The surface covered by this binder had two parts: a greasy helix near the target's N-terminus, and a more polar patch of strands and loops dotted with acidic side chains. The target was a DUF985 domain-containing protein from leotiomyceta, and the binder an 88-residue minibinder. All structures and binding outcomes here came from computation, and none was measured.

Target: MTPLPYSLLLAVLLSSAKIPHVALSSPGPRTQRGSSSSSSSGGGRQTPISERSAEEIIEELGLIPNEEKGYYAQTFEDPYTVTCLNRSASTAIYYLIEGSDGDSIWHRVDAVEIWHYYAGAPLVLSLSFDNGQPLREQTLGPDIFNDQQPQVVIQKSEWQSARSLGEWTLVGTTVAPGFVLGGVELADPGWTPDMT

Starting binder: SKIRLVFFLRITFRDGGVMILRIYEYKGKYIVELKDRDHKTTIIVDEEQMKNIIKNMIETLMKMDSVKKLTIYEFKDGEVKVKIIEFN

Predicted structure:
């Protein structure tokens, strides 16, 4: 049986798109306390990151969602440029991925990208050149004694997809030469690379 | 044509549960996904339907006692606008 909040909001979705659905009972009215207020607990400063929710991290770092799933914020754009490319020498981001999102949408970047583990569950990176070879899978995580790597290099134009193995994973990624929007290719929904 | 994110709504419930409504534009249509931890529904709609979905979803969520926080992201012309609504 579908849980009530999902079933209710699914019914709203389908009726708003004029798609037939089964009606469900509505929740009661709610009083809103204002357009915004501080919701942080004053005692939360001592809570270690391992005990924090994804929501707390997203709010603290000002992360925003992106197309391939997950939440990011750019924290660095190198003031030095690669003159012949008219690109920053490097860029860096924070990136948070929740396990409930499953696999991120396959994408590739026109520059080398390095993923650095920061906190949370380990994360599987699936990598491919879409050339009939098996996926290269790397587990990003802190446990160097149990087949994890805290740092993974993704090669230029190598397709990538990521999946957190728990509630969330926080990483940094560095792109060199620096990231440009025109340099990322996002796969169509449902696409996977050629492994045969 | 490239898939683009146009709307993203993170719904945080008082019991710690999370639901996401996300909307992509792709080839002149809108792909609408509603998900939580265990469920995902995806439909393809036109712009009028997409606007109606956003309106009715927000109106319903504003009335739900179980909702703790709404974080609304709107994407337009390379910019993102963020609105946060917290309850109690």
């Amino acid at each position: 049986m579908t849980p009530l909040p999902y079933s209710l909001l699914l019914a709203v979705l389908l009726s708003s798109a004029k798609i037939p659905h089964v009606a469900l009972s509505s929740p009661g009215p709610r009083t809103q306390r204002g357009s915004s207020s501080s919701s942080s607990s004053g005692g939360g400063r001592q809570t270690p990151i391992s005990e924090r929710s994804a929501e707390e991290i997203i709010e603290e770092l000002g992360l925003i969602p992106n197309e391939e799933k997950g939440y990011y914020a750019q924290t660095f754009e190198d003031p030095y440029t690669v003159t012949c490319l008219n690109r920053s020498a490097s860029t860096a981001i924070y990136y948070l991925i929740e396990g409930s999102d499953g696999d991120s949408i396959w994408h590739r970047v026109d520059a080398v990208e390095i993923w650095h583990y920061y906190a949370g569950a380990p994360l599987v990176l699936s990598l491919s050149f879409d050339n009939g070879q098996p996926l290269r899978e790397q587990t990003l995580g802190p446990d160097i004694f149990n087949d994890q790597q805290p740092q993974v290099v993704i090669q230029k134009s190598e397709w990538q997809s990521a999946r957190s193995l728990g509630e969330w994973t926080l990483v940094g990624t560095t792109v060199a030469p620096g990231f440009v929007l025109g340099g990322v290719e996002l796969a169509d929904p449902g696409w996977t690379p050629d492994m045969t | 044509s490239k898939i683009r994110l146009v709307f993203f709504l993170r719904i945080t419930f008082r019991d710690g549960g999370v639901m996401i409504l996300r909307i992509y534009e792709y080839k002149g249509k809108y792909i609408v996904e509603l998900k939580d931890r265990d469920h995902k529904t995806t439909i393809i709609v036109d712009e009028e339907q997409m606007k109606n979905i956003i309106k009715n979803m927000i109106e319903t969520l504003m009335k739900m006692d179980s909702v703790k926080k709404l974080t609304i992201y709107e994407f337009k012309d390379g910019e993102v606008k963020v609105k946060i609504i917290e309850f109690n």

Each mutant was built on the reference, the best design up to that point, and compared with it. Mutations always refer to the binder.

Mutant 1, K35->E, E86->F and F87->H, underperformed badly in silico. K35, on strand 3, had bonded to target S100 and D101. Glutamate, plausibly repelled by D101, lay against target L181 instead as the binder moved. Neither new strand 6 residue held a contact.

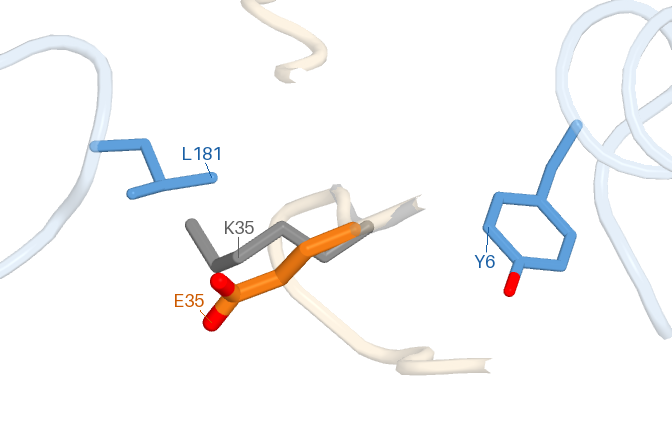
K35->E near target Y6 and L181, with the old binder overlaid on the new pose (old side chain gray, new orange, target blue). Throughout, dashed lines are the polar contacts of just the one model drawn; a bond that most other predictions lack is treated as absent in the text.

K2->R, R10->A and K40->F were computed to be unfavorable. R10, on strand 1, had paired with target E55 and E98 and hydrogen-bonded to Y71; alanine could do none of this. In an altered pose, R2 took over both acids and F40 met target R30, apparently without making up the loss.

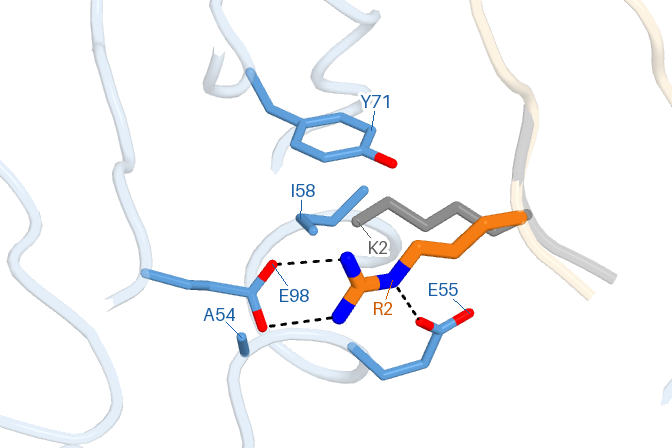
K2->R with target E55, I58, Y71 and E98, old binder overlaid.

With R14->Q, I20->E and K35->H, the prediction fell steeply. E20, on strand 2, put a negative charge beside target E67, a possible repulsion. The binder shifted, leaving H35 against target L181 and away from S100 and D101. Position 14 stayed out of contact.

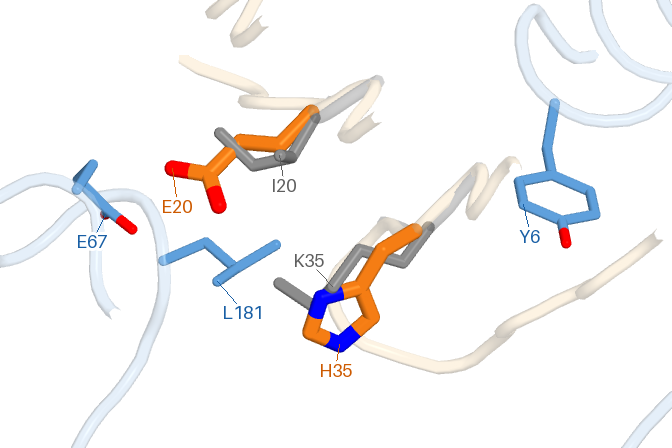
K35->H and I20->E with target Y6, E67 and L181, old binder overlaid.

The mutant carrying V45->G, Q49->E and E86->A underperformed in silico. E49, on the helix, traded a hydrogen bond to the backbone of target A17 for bonds to K18 and I19, while A86 no longer faced the like charge of target E59. Glycine may have loosened strand 4, since the pose changed.

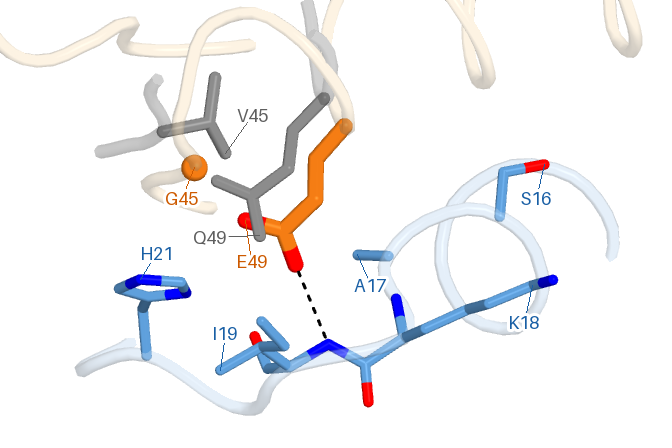
Q49->E and V45->G with target S16, A17, K18 and I19.

K2->R, N52->H and I53->Q left the prediction about level. R2 again reached target E55 and E98 in a shifted pose. On the helix, H52 gave up a bond to the backbone of target S16, while Q53 kept isoleucine's neighbors and bonded to the backbone of target L13. Gains and losses may have cancelled.

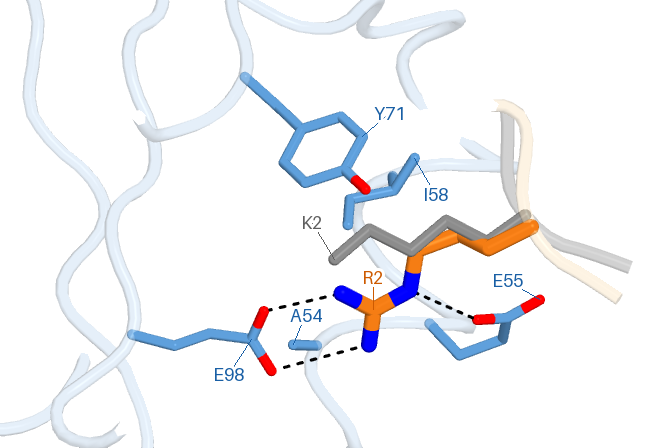
K2->R with target E55, I58 and E98, old binder overlaid.

R10->K, R37->Y and V80->I were computed to be strongly unfavorable. Lysine kept the charge but only grazed target E55, suggesting that this site needed arginine's longer reach and multiple hydrogen-bond donors. Y37 found target R33, and position 80 still just brushed target I64.

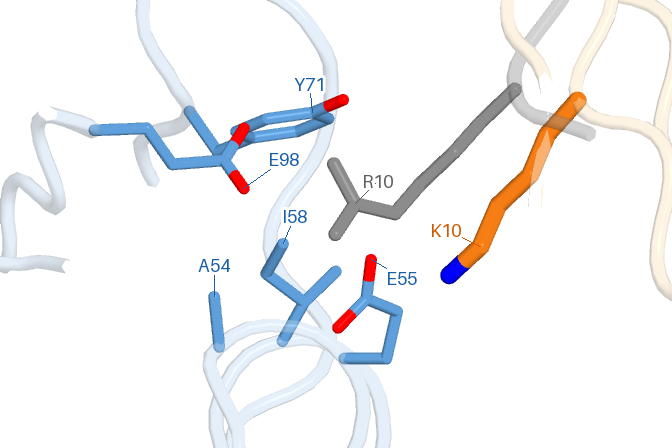
R10->K with target E55, Y71 and E98.

Next, T60->A, M62->D and E86->N underperformed the reference in silico. A60 still touched target V12, and the other two had no lasting contact. The binder moved and L5 lost its backbone bond to target E67, but the mutated residues' contacts did not explain why.

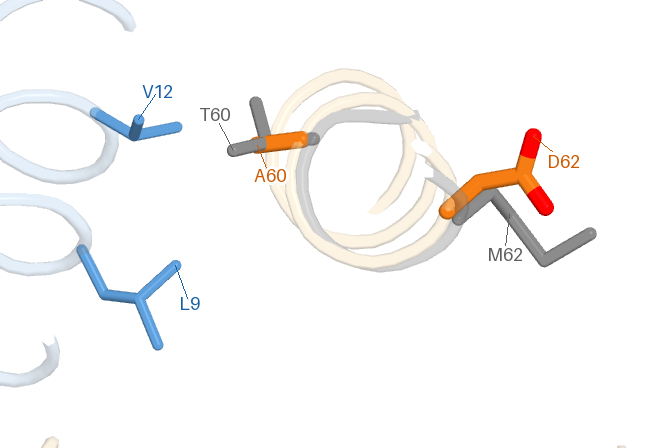
T60->A and M62->D with target L9 and V12, old binder overlaid.

I3->S with R10->K came out far less favorable in the computation. Serine largely surrendered the hydrophobic contact of I3 with target L186 and P189. K10 again formed no salt bridge, even with the pose preserved, which strengthened the case for arginine.

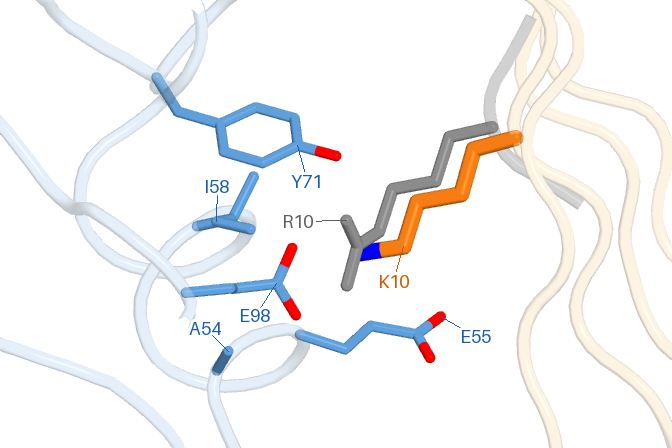
R10->K with target E55, I58, Y71 and E98.

G28->D and K35->H outperformed the reference in silico and were carried forward. Histidine replaced the salt bridge to target D101 with a hydrogen bond, and lay against S100 while bonding to its backbone. Loop residue D28 made no contact. Because K35->H had also appeared in mutant 3, any benefit seemed to depend on the accompanying mutations.

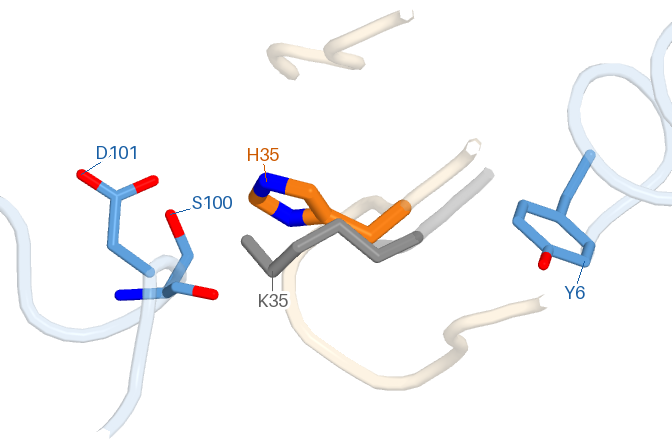
K35->H with target Y6, S100 and D101.

F8->I, R10->M and L61->V underperformed by a wide margin in silico. The ring of F8 had rested on target P65 and Y71, which isoleucine failed to hold, and uncharged methionine lost the bonds to target Y71 and E98. V61 kept target L9, so the strand 1 changes were the likelier cause.

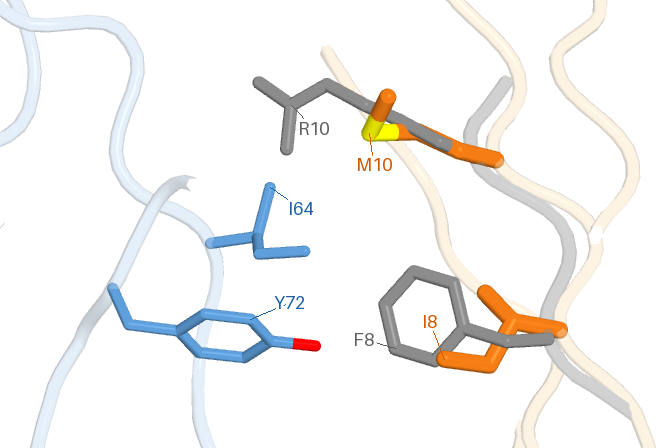
R10->M and F8->I with target I64 and Y72, old binder overlaid.

K2->S, I3->L and D38->K were computed to be favorable, and this mutant became the reference. S2 dropped a bond to the backbone of target V184, but neighboring S1 now bonded to the backbone of target L186 and touched D188. L3 preserved the greasy contact with target L186, and K38 touched nothing consistently. A better-seated N-terminus may have been responsible.

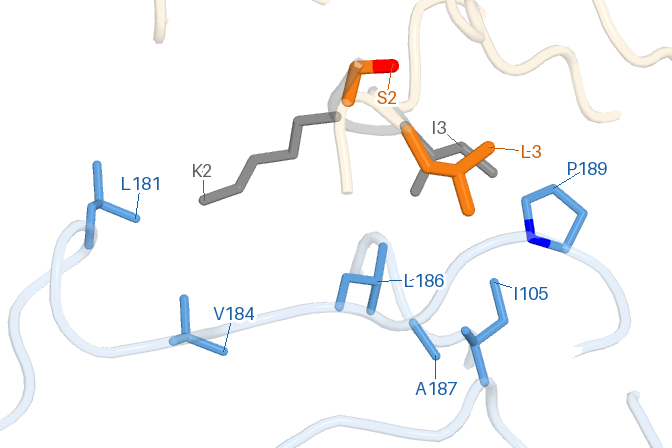
I3->L and K2->S with target V184, L186, A187 and P189.

For V80->E and F87->L, both on strand 6, the computed result was sharply unfavorable. Position 80 skimmed target I64 before and after, and position 87 had no partner. Still, the binder moved, and S1 and L5 lost their hydrogen bonds. A charge beside hydrophobic I64, or a disturbed binder fold, could have been the cause.

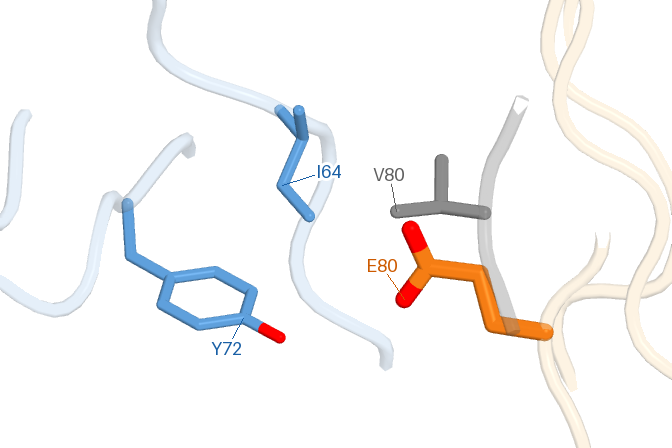
V80->E with target I64 and Y72.

R14->L, L34->F and K40->E performed on a par with the reference in silico. The larger F34 added target L13 to its contacts with Y6, L9 and L10. E40 swapped an unfavorable neighbor, target K69, for a salt bridge to target R30, and L14 made no contact. Losses at binder M19 and R22 may have offset these gains.

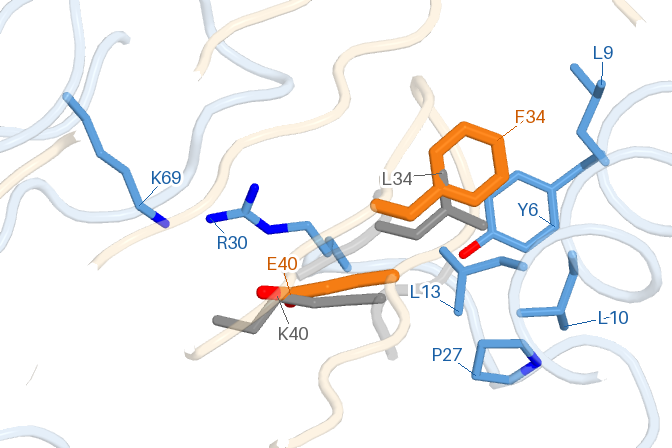
L34->F and K40->E with target Y6, L9, L10, L13, R30 and K69.

Little changed in the prediction with M19->W, H39->F and T60->W. W19 kept target Y6 and L9 but lost P5, F39 added target P3, and W60 still met target V12. The target helix seemed to accept larger rings without rewarding them.

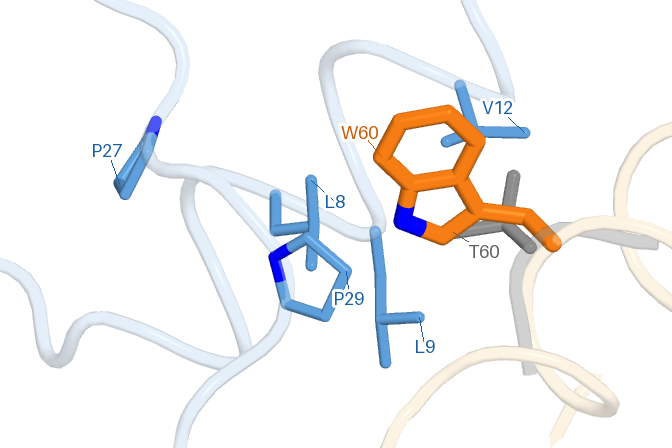
T60->W with target L8, L9 and V12.

K40->L and K69->R were computed to be neutral. L40 lay against target P27 and R30, removing a like-charge pairing. On binder strand 5, R69 retained both salt bridges to target E55 and E59, so either positive side chain appeared to serve there.

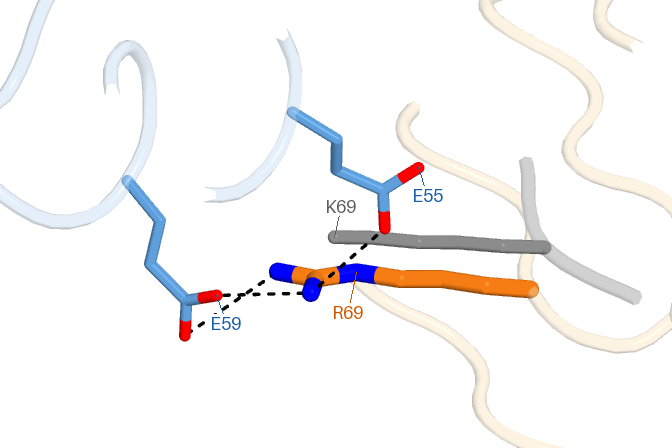
K69->R with target E55 and E59.

N52->T and S66->D likewise matched the reference in silico. T52 sat more firmly against target S16, and D66, in a loop, came just within reach of target P5 and R33. Both positions seemed peripheral.

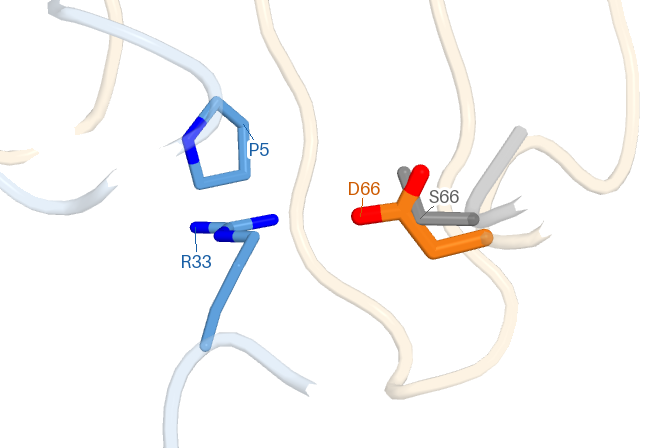
S66->D with target P5 and R33.

R22->A with F87->K made no appreciable computed difference. Alanine on strand 2 removed a salt bridge to target D101 but also a likely repulsion from target K69, perhaps an even trade. K87 made no contact, and its tolerance pointed toward V80->E as the problem in mutant 12.

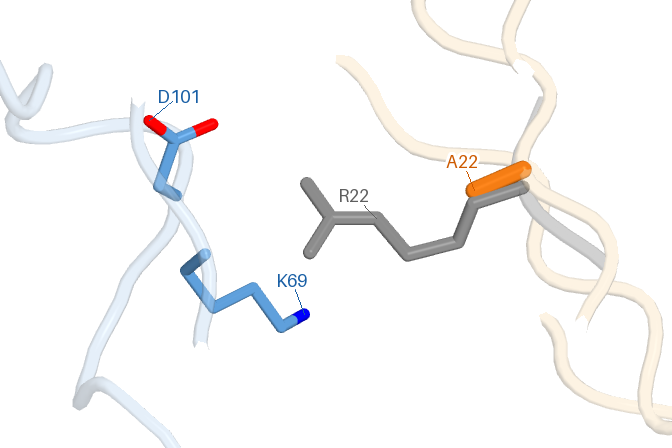
R22->A with target K69 and D101.

L5->V, R10->K and M64->Y underperformed severely in silico. V5 still touched target E67 but lost the backbone hydrogen bond, and K10 once more failed to engage target Y71 and E98. Y64 added target L4 to its contact with L8, yet the pose changed and S1 came away.

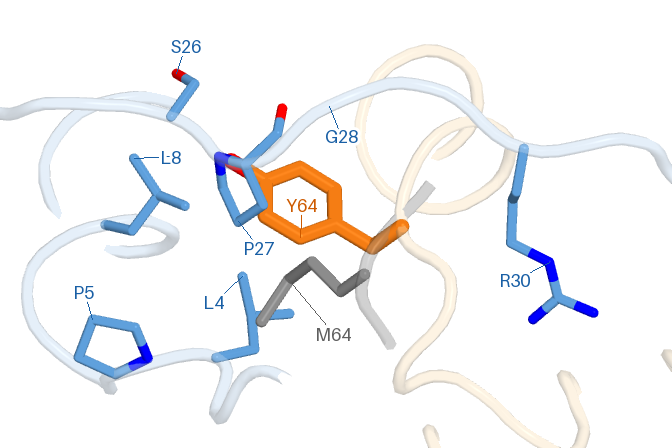
M64->Y with target L4, P5 and L8.

The best design overall was mutant 11, carrying K2->S, I3->L, G28->D, K35->H and D38->K. It outperformed the starting binder in silico, and its interface was predicted with confidence.

Final binder: SSLRLVFFLRITFRDGGVMILRIYEYKDKYIVELHDRKHKTTIIVDEEQMKNIIKNMIETLMKMDSVKKLTIYEFKDGEVKVKIIEFN

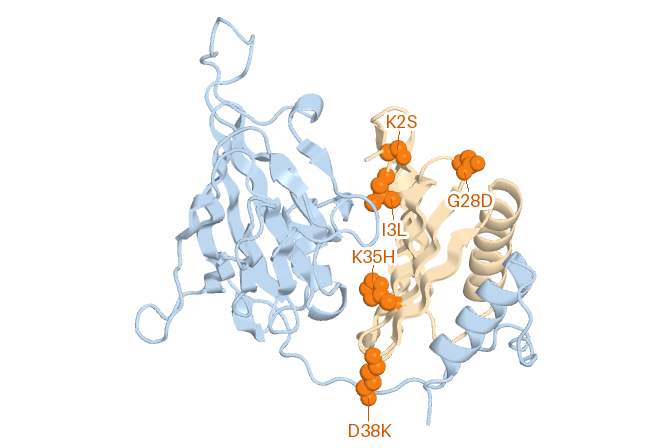
The final complex, with the target pale blue, the binder pale orange and the mutated side chains as orange spheres.

The predictions favored, above all, arginine at binder position 10, facing target Y71 and E98. Every mutant that replaced it underperformed, even with lysine, although it was never changed alone. Nearby, the best design kept aromatic F8 on target P65 and Y71, the backbone bond from L5 to target E67, and a positive residue at 69 for target E55 and E59. The target helix, from Y6 to L13, was covered by largely hydrophobic side chains at binder 19, 34, 43, 57 and 61, and extra bulk at 19 or 34 brought no computed gain.

The favorable combinations included histidine at 35 beside target S100, and serine at 2 with leucine at 3 near target L186. Positions 22, 40 and 52 appeared permissive. The changes to avoid, each seen only alongside others, were glutamate at 20, 35 or 80, glycine at 45, and smaller side chains at 3, 5 or 8.